Side-chain swaps in a nanobody against an HxlR family transcriptional regulator

The target was an HxlR family transcriptional regulator from Flavobacteriaceae.

Target sequence: MSLIGTKWKPLILFHLLEGGLRSGVLQKKILGISNKMFTQTVRELEKDGLITRTVFPVVPPKVEYRLSPRGKSLEAILRSLDKWGLEDCKK

Starting nanobody binder, numbered sequentially along the chain: EVQLVESGGGLVQTGDSLRLSCAASGSTSPFYIMAWFRQAPGKQRELVARVDIDGDTAYADFAKVRFTISRDTAKQTVYLQMSSLRPEDTAVYYCAVQLFPRTYWGQGTQVTVSS

All structures and binding effects described here came from computation, and none was measured.

In step 1, the in silico affinity of the Y32W+R50L+V97Y variant declined relative to the baseline, the starting design. Binder Y32 in CDR1 had packed on target L11, and R50 in CDR2 had lain against target W8 and G32, hydrogen bonding to the G32 backbone. V97 in CDR3 had only grazed target L31. The variant could not be placed reliably on the target, so the decline could not be assigned to any one swap.

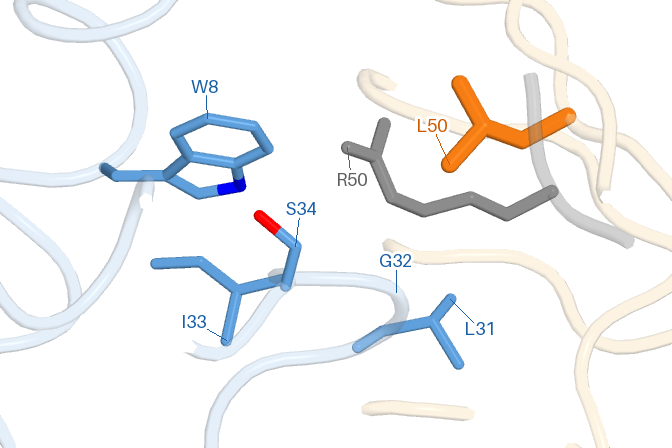
R50L beside target W8, L31, G32, I33 and S34, with the old side chain in gray, the new one in orange and target residues in blue. Each close-up shows one of several predicted models, with close polar atoms joined by dashes; the text goes by what most predictions agree on, which may be fewer bonds.

Introducing T28S+Y32S+P101T in step 2 was predicted to weaken binding. Binder T28 in CDR1 had hydrogen bonded to target D88, and P101 in CDR3 had rested on target F14 and D82. The swaps removed the rings of both Y32 and P101, which may have cost packing and loop rigidity, but no dependable pose emerged to show this.

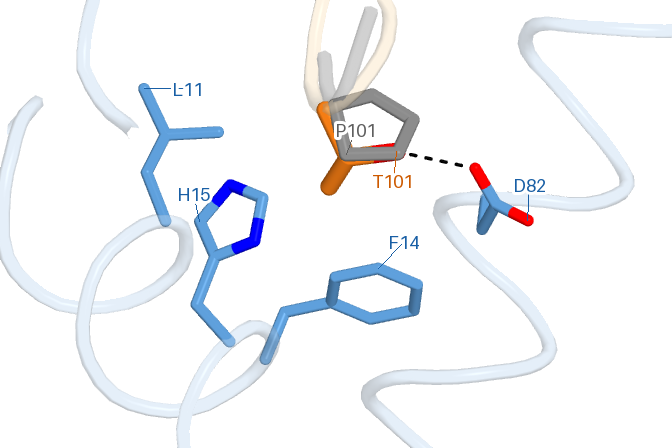
P101T with target L11, F14, H15 and D82.

In step 3 the binder was changed by T28S+P30R+I53S, with no net effect on predicted binding, and the baseline was retained. Serine kept a hydroxyl at binder position 28 and still hydrogen bonded to target D88, although the backbone bond was lost. Positions 30 in CDR1 and 53 in CDR2 made no lasting contact before or after, which probably explained their tolerance.

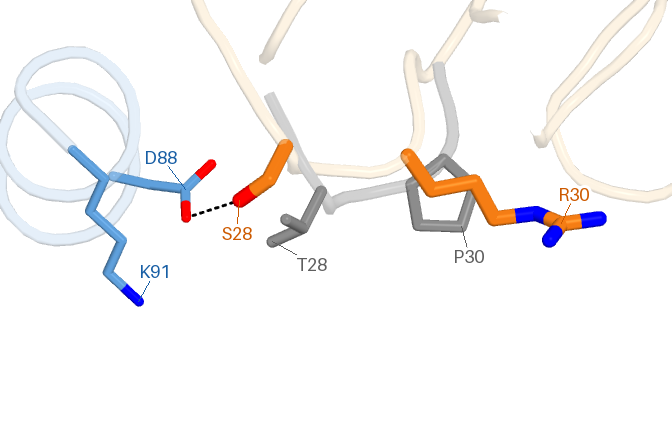
T28S and P30R with target D88 and K91.

Against the target, the T28K form of step 4 performed on a par with the baseline in the model and was not kept. The lysine retained the backbone hydrogen bond to target D88 and packed on that residue, but formed no salt bridge to replace the threonine's side-chain bond. Binder E1 gained a backbone hydrogen bond with target C89. A positive charge near an aspartate was evidently not enough in itself.

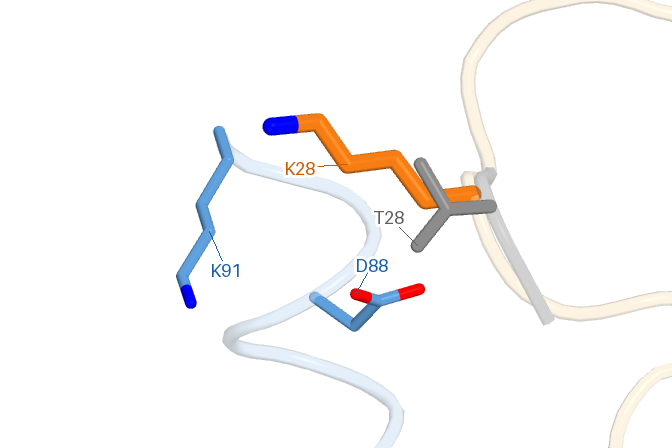
T28K with target D88 and K91.

In step 5, the predicted affinity of the G26Y+I33A+I53S variant came out ahead of the baseline, and all three swaps were carried forward. Binder I33 in CDR1 had packed on target W8 and L31, whereas alanine merely brushed L31, and the neighboring binder Y32 now reached W8. S53 came just within reach of target K7, while Y26 in CDR1 had no stable contact in place of glycine's slight touch on target D88 and C89. Binder T28 gained packing on D88, but L47 lost its packing on target G32, D52 its packing on K7, and D56 its salt bridge to K7. A smaller residue at 33 may have let the aromatic ring settle against the target, though no swap was isolated.

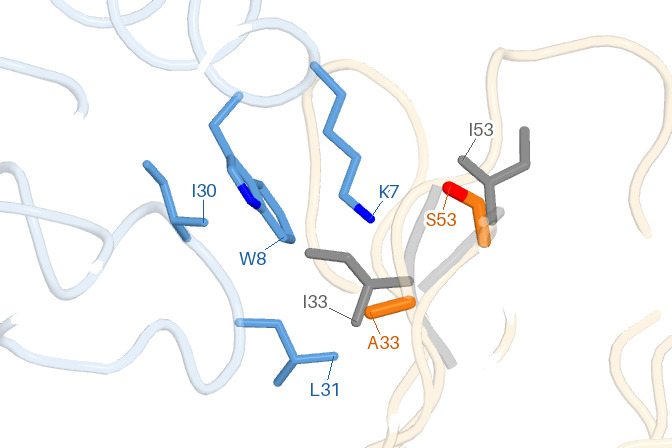
I33A and I53S with target K7, W8, I30 and L31.

When S27R+Q98Y+F100W was tested in step 6, it fell far behind the new baseline in predicted binding. Binder F100 in CDR3 had sat among target P10, L11, F14, L78, L81 and D82, a largely hydrophobic pocket formed by helical residues. Nearby Q98 had packed on target L11 and L31 and hydrogen bonded to the L31 backbone, while S27 in CDR1 was peripheral. Larger rings at both CDR3 positions may have crowded the site, but the variant's binding mode remained uncertain.

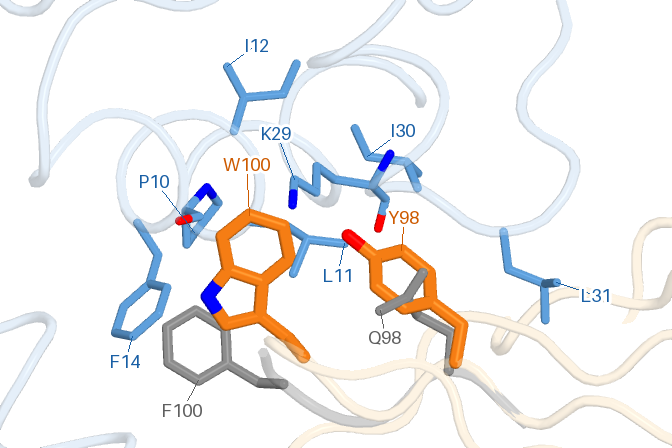
F100W and Q98Y, laid onto the earlier design's pose, with target P10, L11, I12, F14, K29, I30 and L31.

In step 7, the in silico affinity of the P101T variant declined sharply relative to the baseline. Threonine kept the packing on target F14 and D82, added L11 and hydrogen bonded to D82, but lost the proline's backbone hydrogen bond to target H15. Elsewhere, binder P30 and L99 picked up target W84 and C89, respectively, while Y32 lost a hydrogen bond to the target K7 backbone, Q98 left L11 and T28 stopped packing on D88. Such scattered changes suggested that proline's constrained backbone had held CDR3 in a shape that seated the whole binder.

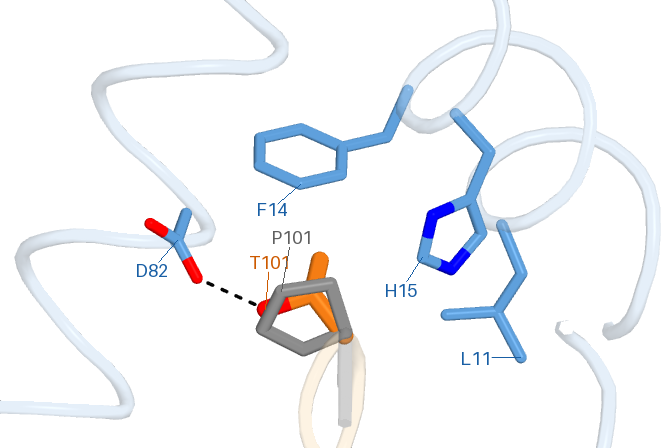
P101T with target L11, F14, H15 and D82.

Introducing S29R in step 8 was predicted to leave binding about the same, and the baseline stood. The CDR1 serine had scarcely reached target G85 and L86. Arginine packed on both and on C89 and formed a salt bridge with target D82, while binder A96 lost contact with target L31. The cost of ordering and desolvating a long, charged side chain may have offset the new contacts.

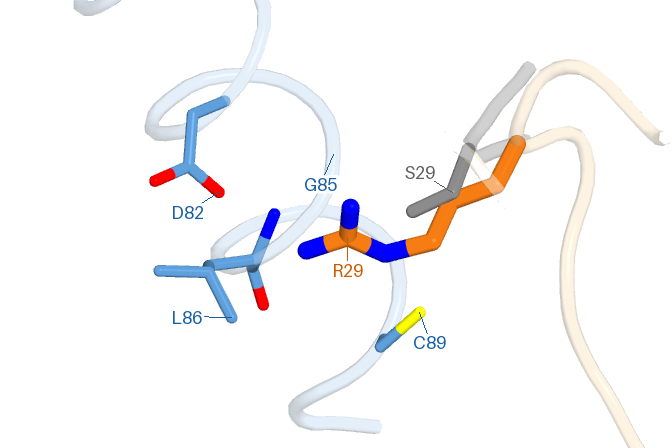
S29R with target D82, G85, L86 and C89.

In step 9 the binder was changed by D52W+P101M+T103I, and a large impairment of predicted binding followed. In CDR2, tryptophan traded the D52 salt bridge with target K7 for packing on K7 and W8. Methionine lost the bond to target H15 and extended to P10, L11 and L81, residues that lined the pocket for binder F100, which now also touched target W84 and G85. I103 in CDR3 packed on target L31 as threonine had. Binder Y32 lost its hold on K7 and W8, and Q98 lost L11. The pattern resembled step 7 and again suggested a shifted CDR3, although the lost salt bridge could also have contributed.

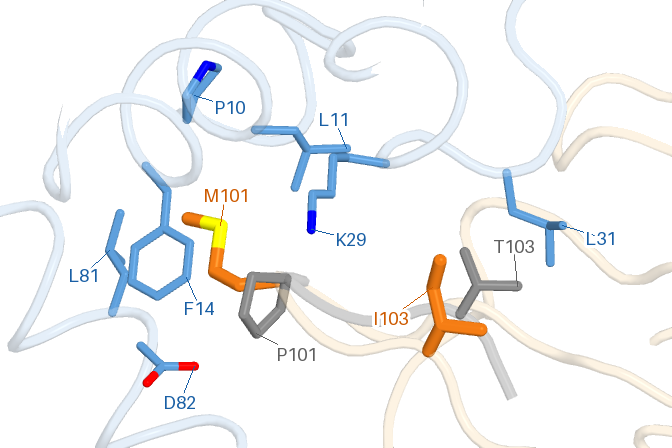
P101M and T103I with target P10, L11, F14, K29, L31, L81 and D82.

Against the target, the F100L+P101I+R102I form of step 10 was predicted to perform far worse than the baseline. These CDR3 swaps removed the aromatic ring from the pocket, the proline beside it and the salt bridge from binder R102 to target D82. No well-defined complex resulted. Hydrophobicity alone seemed unable to replace the shape and charge of this segment.

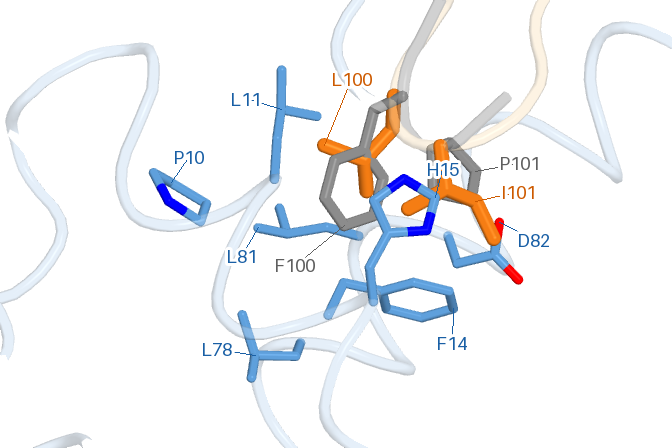
F100L and P101I with target P10, L11, F14, H15, L78, L81 and D82.

In step 11, the computed affinity of the T28H+S29R+T103A variant came out ahead, and this variant became the baseline. Binder H28 kept packing and a hydrogen bond on target D88, but gave up the threonine's backbone bond and its contact with target W84. R29 now packed on W84, hydrogen bonded to the target G85 backbone and formed a salt bridge with D88, rather than with D82 as in step 8. A103 only skimmed target L31. Since S29R alone had been neutral, the gain apparently required at least one of the other swaps, perhaps to let the arginine adopt this position.

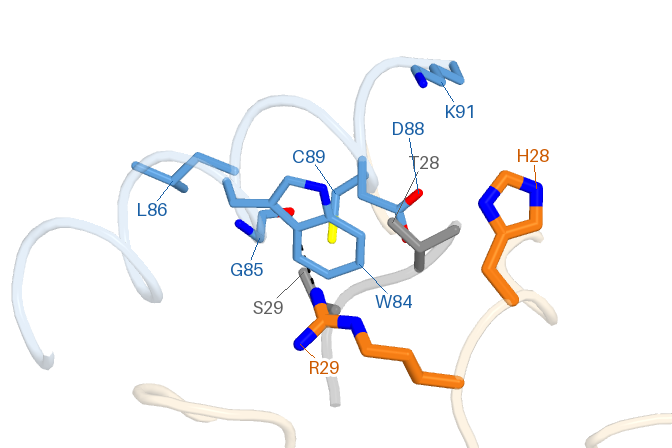
T28H and S29R with target W84, G85, L86, D88, C89 and K91.

When R102S was tested in step 12, it came out behind the baseline in predicted binding. Serine was too short and lacked the charge to maintain the salt bridge with target D82, and it found no other steady partner. Binder F100 also lost contact with target L78. The arginine therefore appeared to supply a useful ion pair at the pocket's edge and possibly to steady the ring within it.

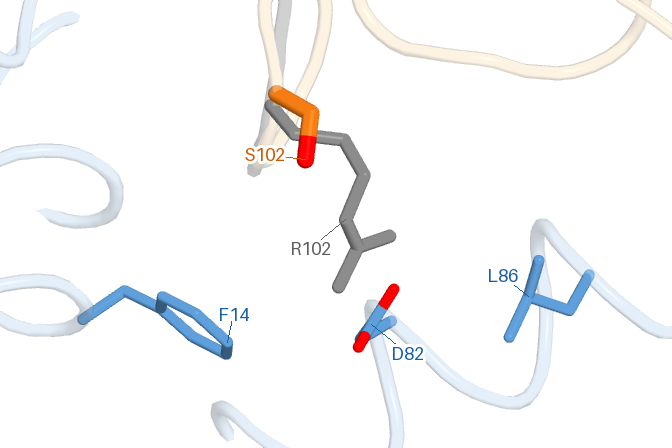
R102S with target F14, D82 and L86.

In step 13, the in silico affinity of the Y104V variant declined relative to the baseline. The CDR3 tyrosine had made only glancing contact with target L86 and C89, and valine made none that persisted. So small a change in contacts did not readily explain the result; the ring may have helped support the binder's own loop.

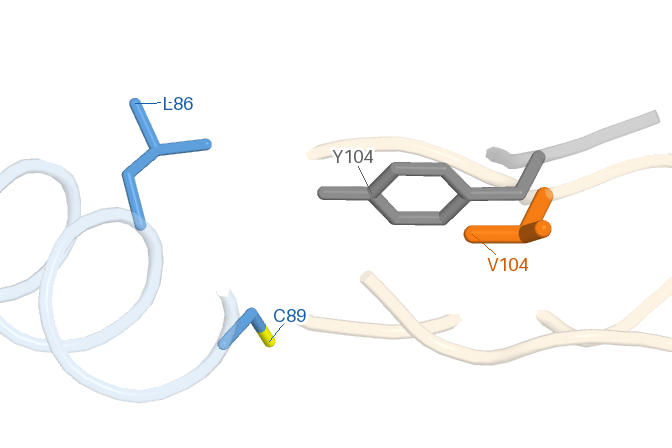
Y104V with target L86 and C89.

Introducing R50I in step 14 was predicted to weaken binding. Isoleucine still packed on G32, in a target loop, but could not reproduce the arginine's hydrogen bond to that residue's backbone. A branched, nonpolar side chain may have been a poor neighbor for the exposed peptide groups around a glycine.

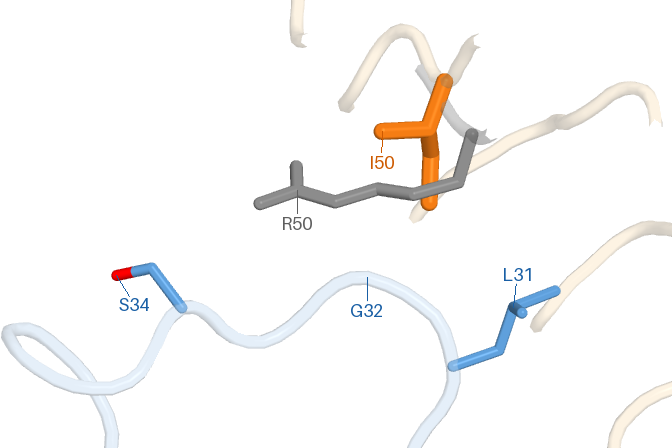
R50I with target L31, G32 and S34.

In step 15 the binder was changed by Y26K+S53E+L99V, and predicted binding was severely impaired. In this baseline, binder Y26 hydrogen bonded to target D88 and packed on D88 and C89, none of which lysine maintained. E53 packed on target K7 without forming a salt bridge and lost the serine's hydrogen bond. V99 in CDR3 kept only a light touch on target L11. The backbone bonds from binder E1 to target C89 and from P101 to H15 also disappeared. Neither seemingly complementary charge found a partner, though the loss could not be divided among the swaps.

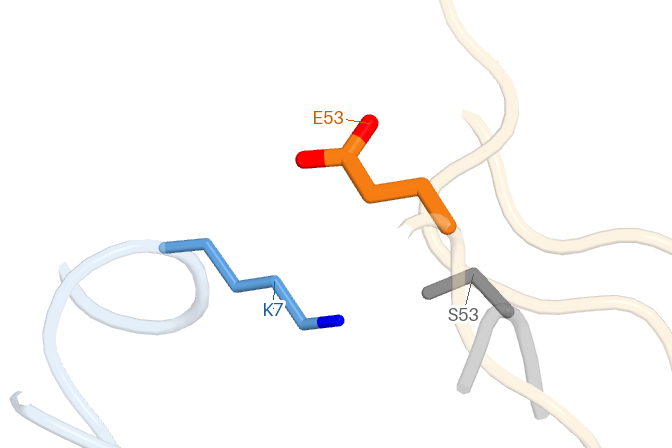
S53E with target K7.

Against the target, the Y32R form of step 16 performed far worse than the baseline in the model. Like tyrosine, arginine packed on target K7, W8 and L11 and hydrogen bonded to the K7 backbone, and the only contact lost was between binder F100 and target D82. The contacts thus explained little. A flexible cation next to a lysine was plausibly a poor substitute for a flat ring against the nonpolar W8 and L11.

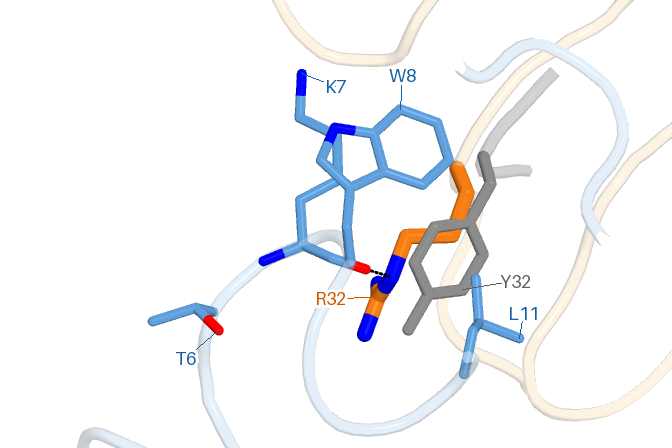
Y32R with target T6, K7, W8 and L11.

In step 17, the predicted affinity of the F100N variant came out far behind the baseline. Asparagine retained only target L11 from the pocket that phenylalanine had filled. Binder H28 also lost its packing on target D88, and the hydrogen bonds from Y32 to K7 and from P101 to H15 were broken. A small polar amide probably left the hydrophobic pocket underfilled, and the distant losses pointed to F100 as an anchor for the interface.

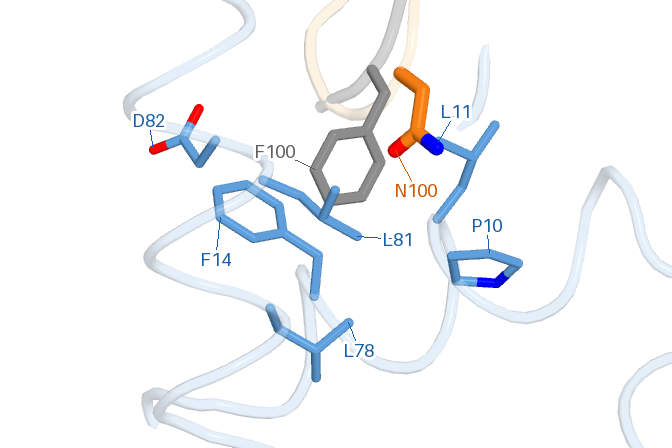
F100N with target P10, L11, F14, L78, L81 and D82.

When R50H was tested in step 18, it came out ahead in predicted binding and was adopted as the baseline. Histidine packed on target G32 without the arginine's hydrogen bond, and binder A96 lost contact with target L31, so the contacts did not account for the gain. Isoleucine had lost the same bond and fared worse, which suggested that the bond itself was dispensable. A compact, flat, polar ring may have suited the glycine backbone better than either a long cation or an aliphatic group.

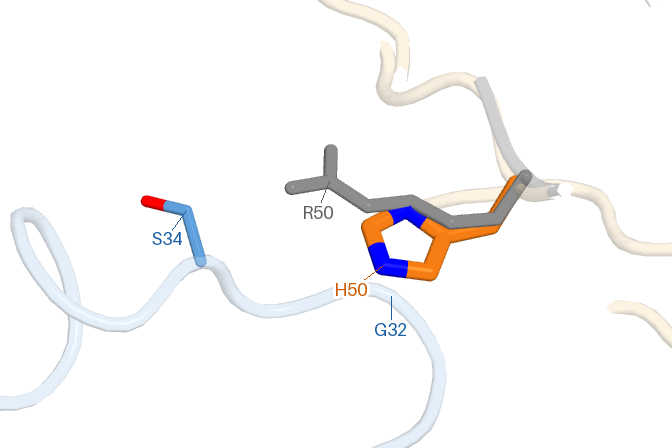
R50H with target G32 and S34.

In step 19, the in silico affinity of the P101V variant declined steeply relative to the baseline. Valine packed on target L11, F14 and D82 but, like threonine and methionine, lost the backbone bond to H15. Binder R102 gained packing on target L86, while H28 lost its packing on D88, R29 its bond to G85, and D54 its salt bridge with K7. That a nonpolar residue of similar size could not substitute supported a conformational role for proline.

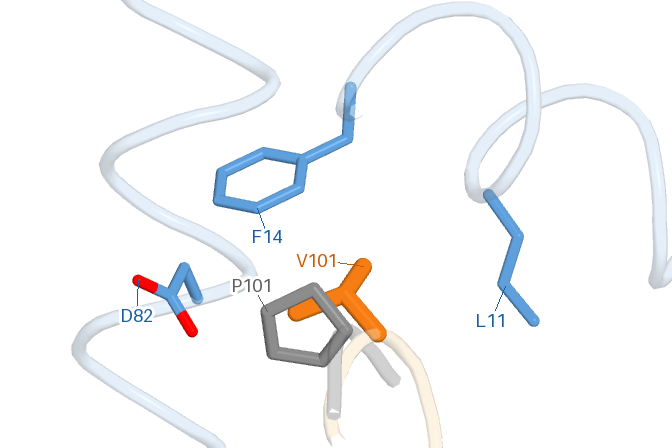
P101V with target L11, F14 and D82.

The best design overall was that of step 18, carrying G26Y+T28H+S29R+I33A+R50H+I53S+T103A. Its predicted binding was far better than that of the starting design, and its interface was modelled with confidence.

Final sequence: EVQLVESGGGLVQTGDSLRLSCAASYSHRPFYAMAWFRQAPGKQRELVAHVDSDGDTAYADFAKVRFTISRDTAKQTVYLQMSSLRPEDTAVYYCAVQLFPRAYWGQGTQVTVSS

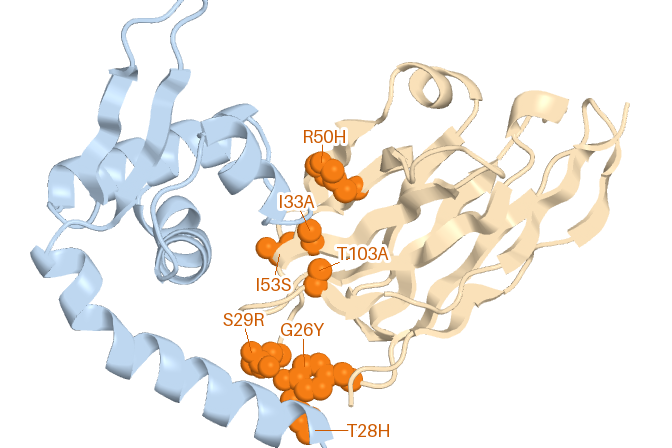
The whole final complex, with the target in pale blue, the binder in pale orange and side chains that differ from the start as orange spheres.

Overall, the predictions favored a binder anchored by CDR3, with F100 filling the hydrophobic pocket around target L11, F14, L78 and L81, P101 shaping the loop beside F14 and H15, and R102 pairing with D82. They also favored keeping binder Y32 against target K7, W8 and L11, and Y104 despite its sparse contacts. Target L31 was surrounded by binder A33, A35, F37, Q98, A103 and W105, and the alanines at 33 and 103 were acquired in favorable combinations. Target D88 was met by the hydrogen bonding and charge of binder Y26, H28 and R29, and target K7 by a small hydroxyl at 53 and an acid at 54, although none of these was shown to help on its own. Against target G32, histidine was the preferred residue tried at binder position 50.

The predictions argued against replacing P101, putting a small polar residue at 100, shortening R102 to serine, or placing arginine at 32 or an aliphatic residue at 50. Variants with tryptophan or leucine at 100 also fared poorly, though only alongside other swaps. Added contacts or a nearby opposite charge did not by themselves improve predicted binding, and the best designs left the F100, P101 and R102 segment intact while changing the residues around it.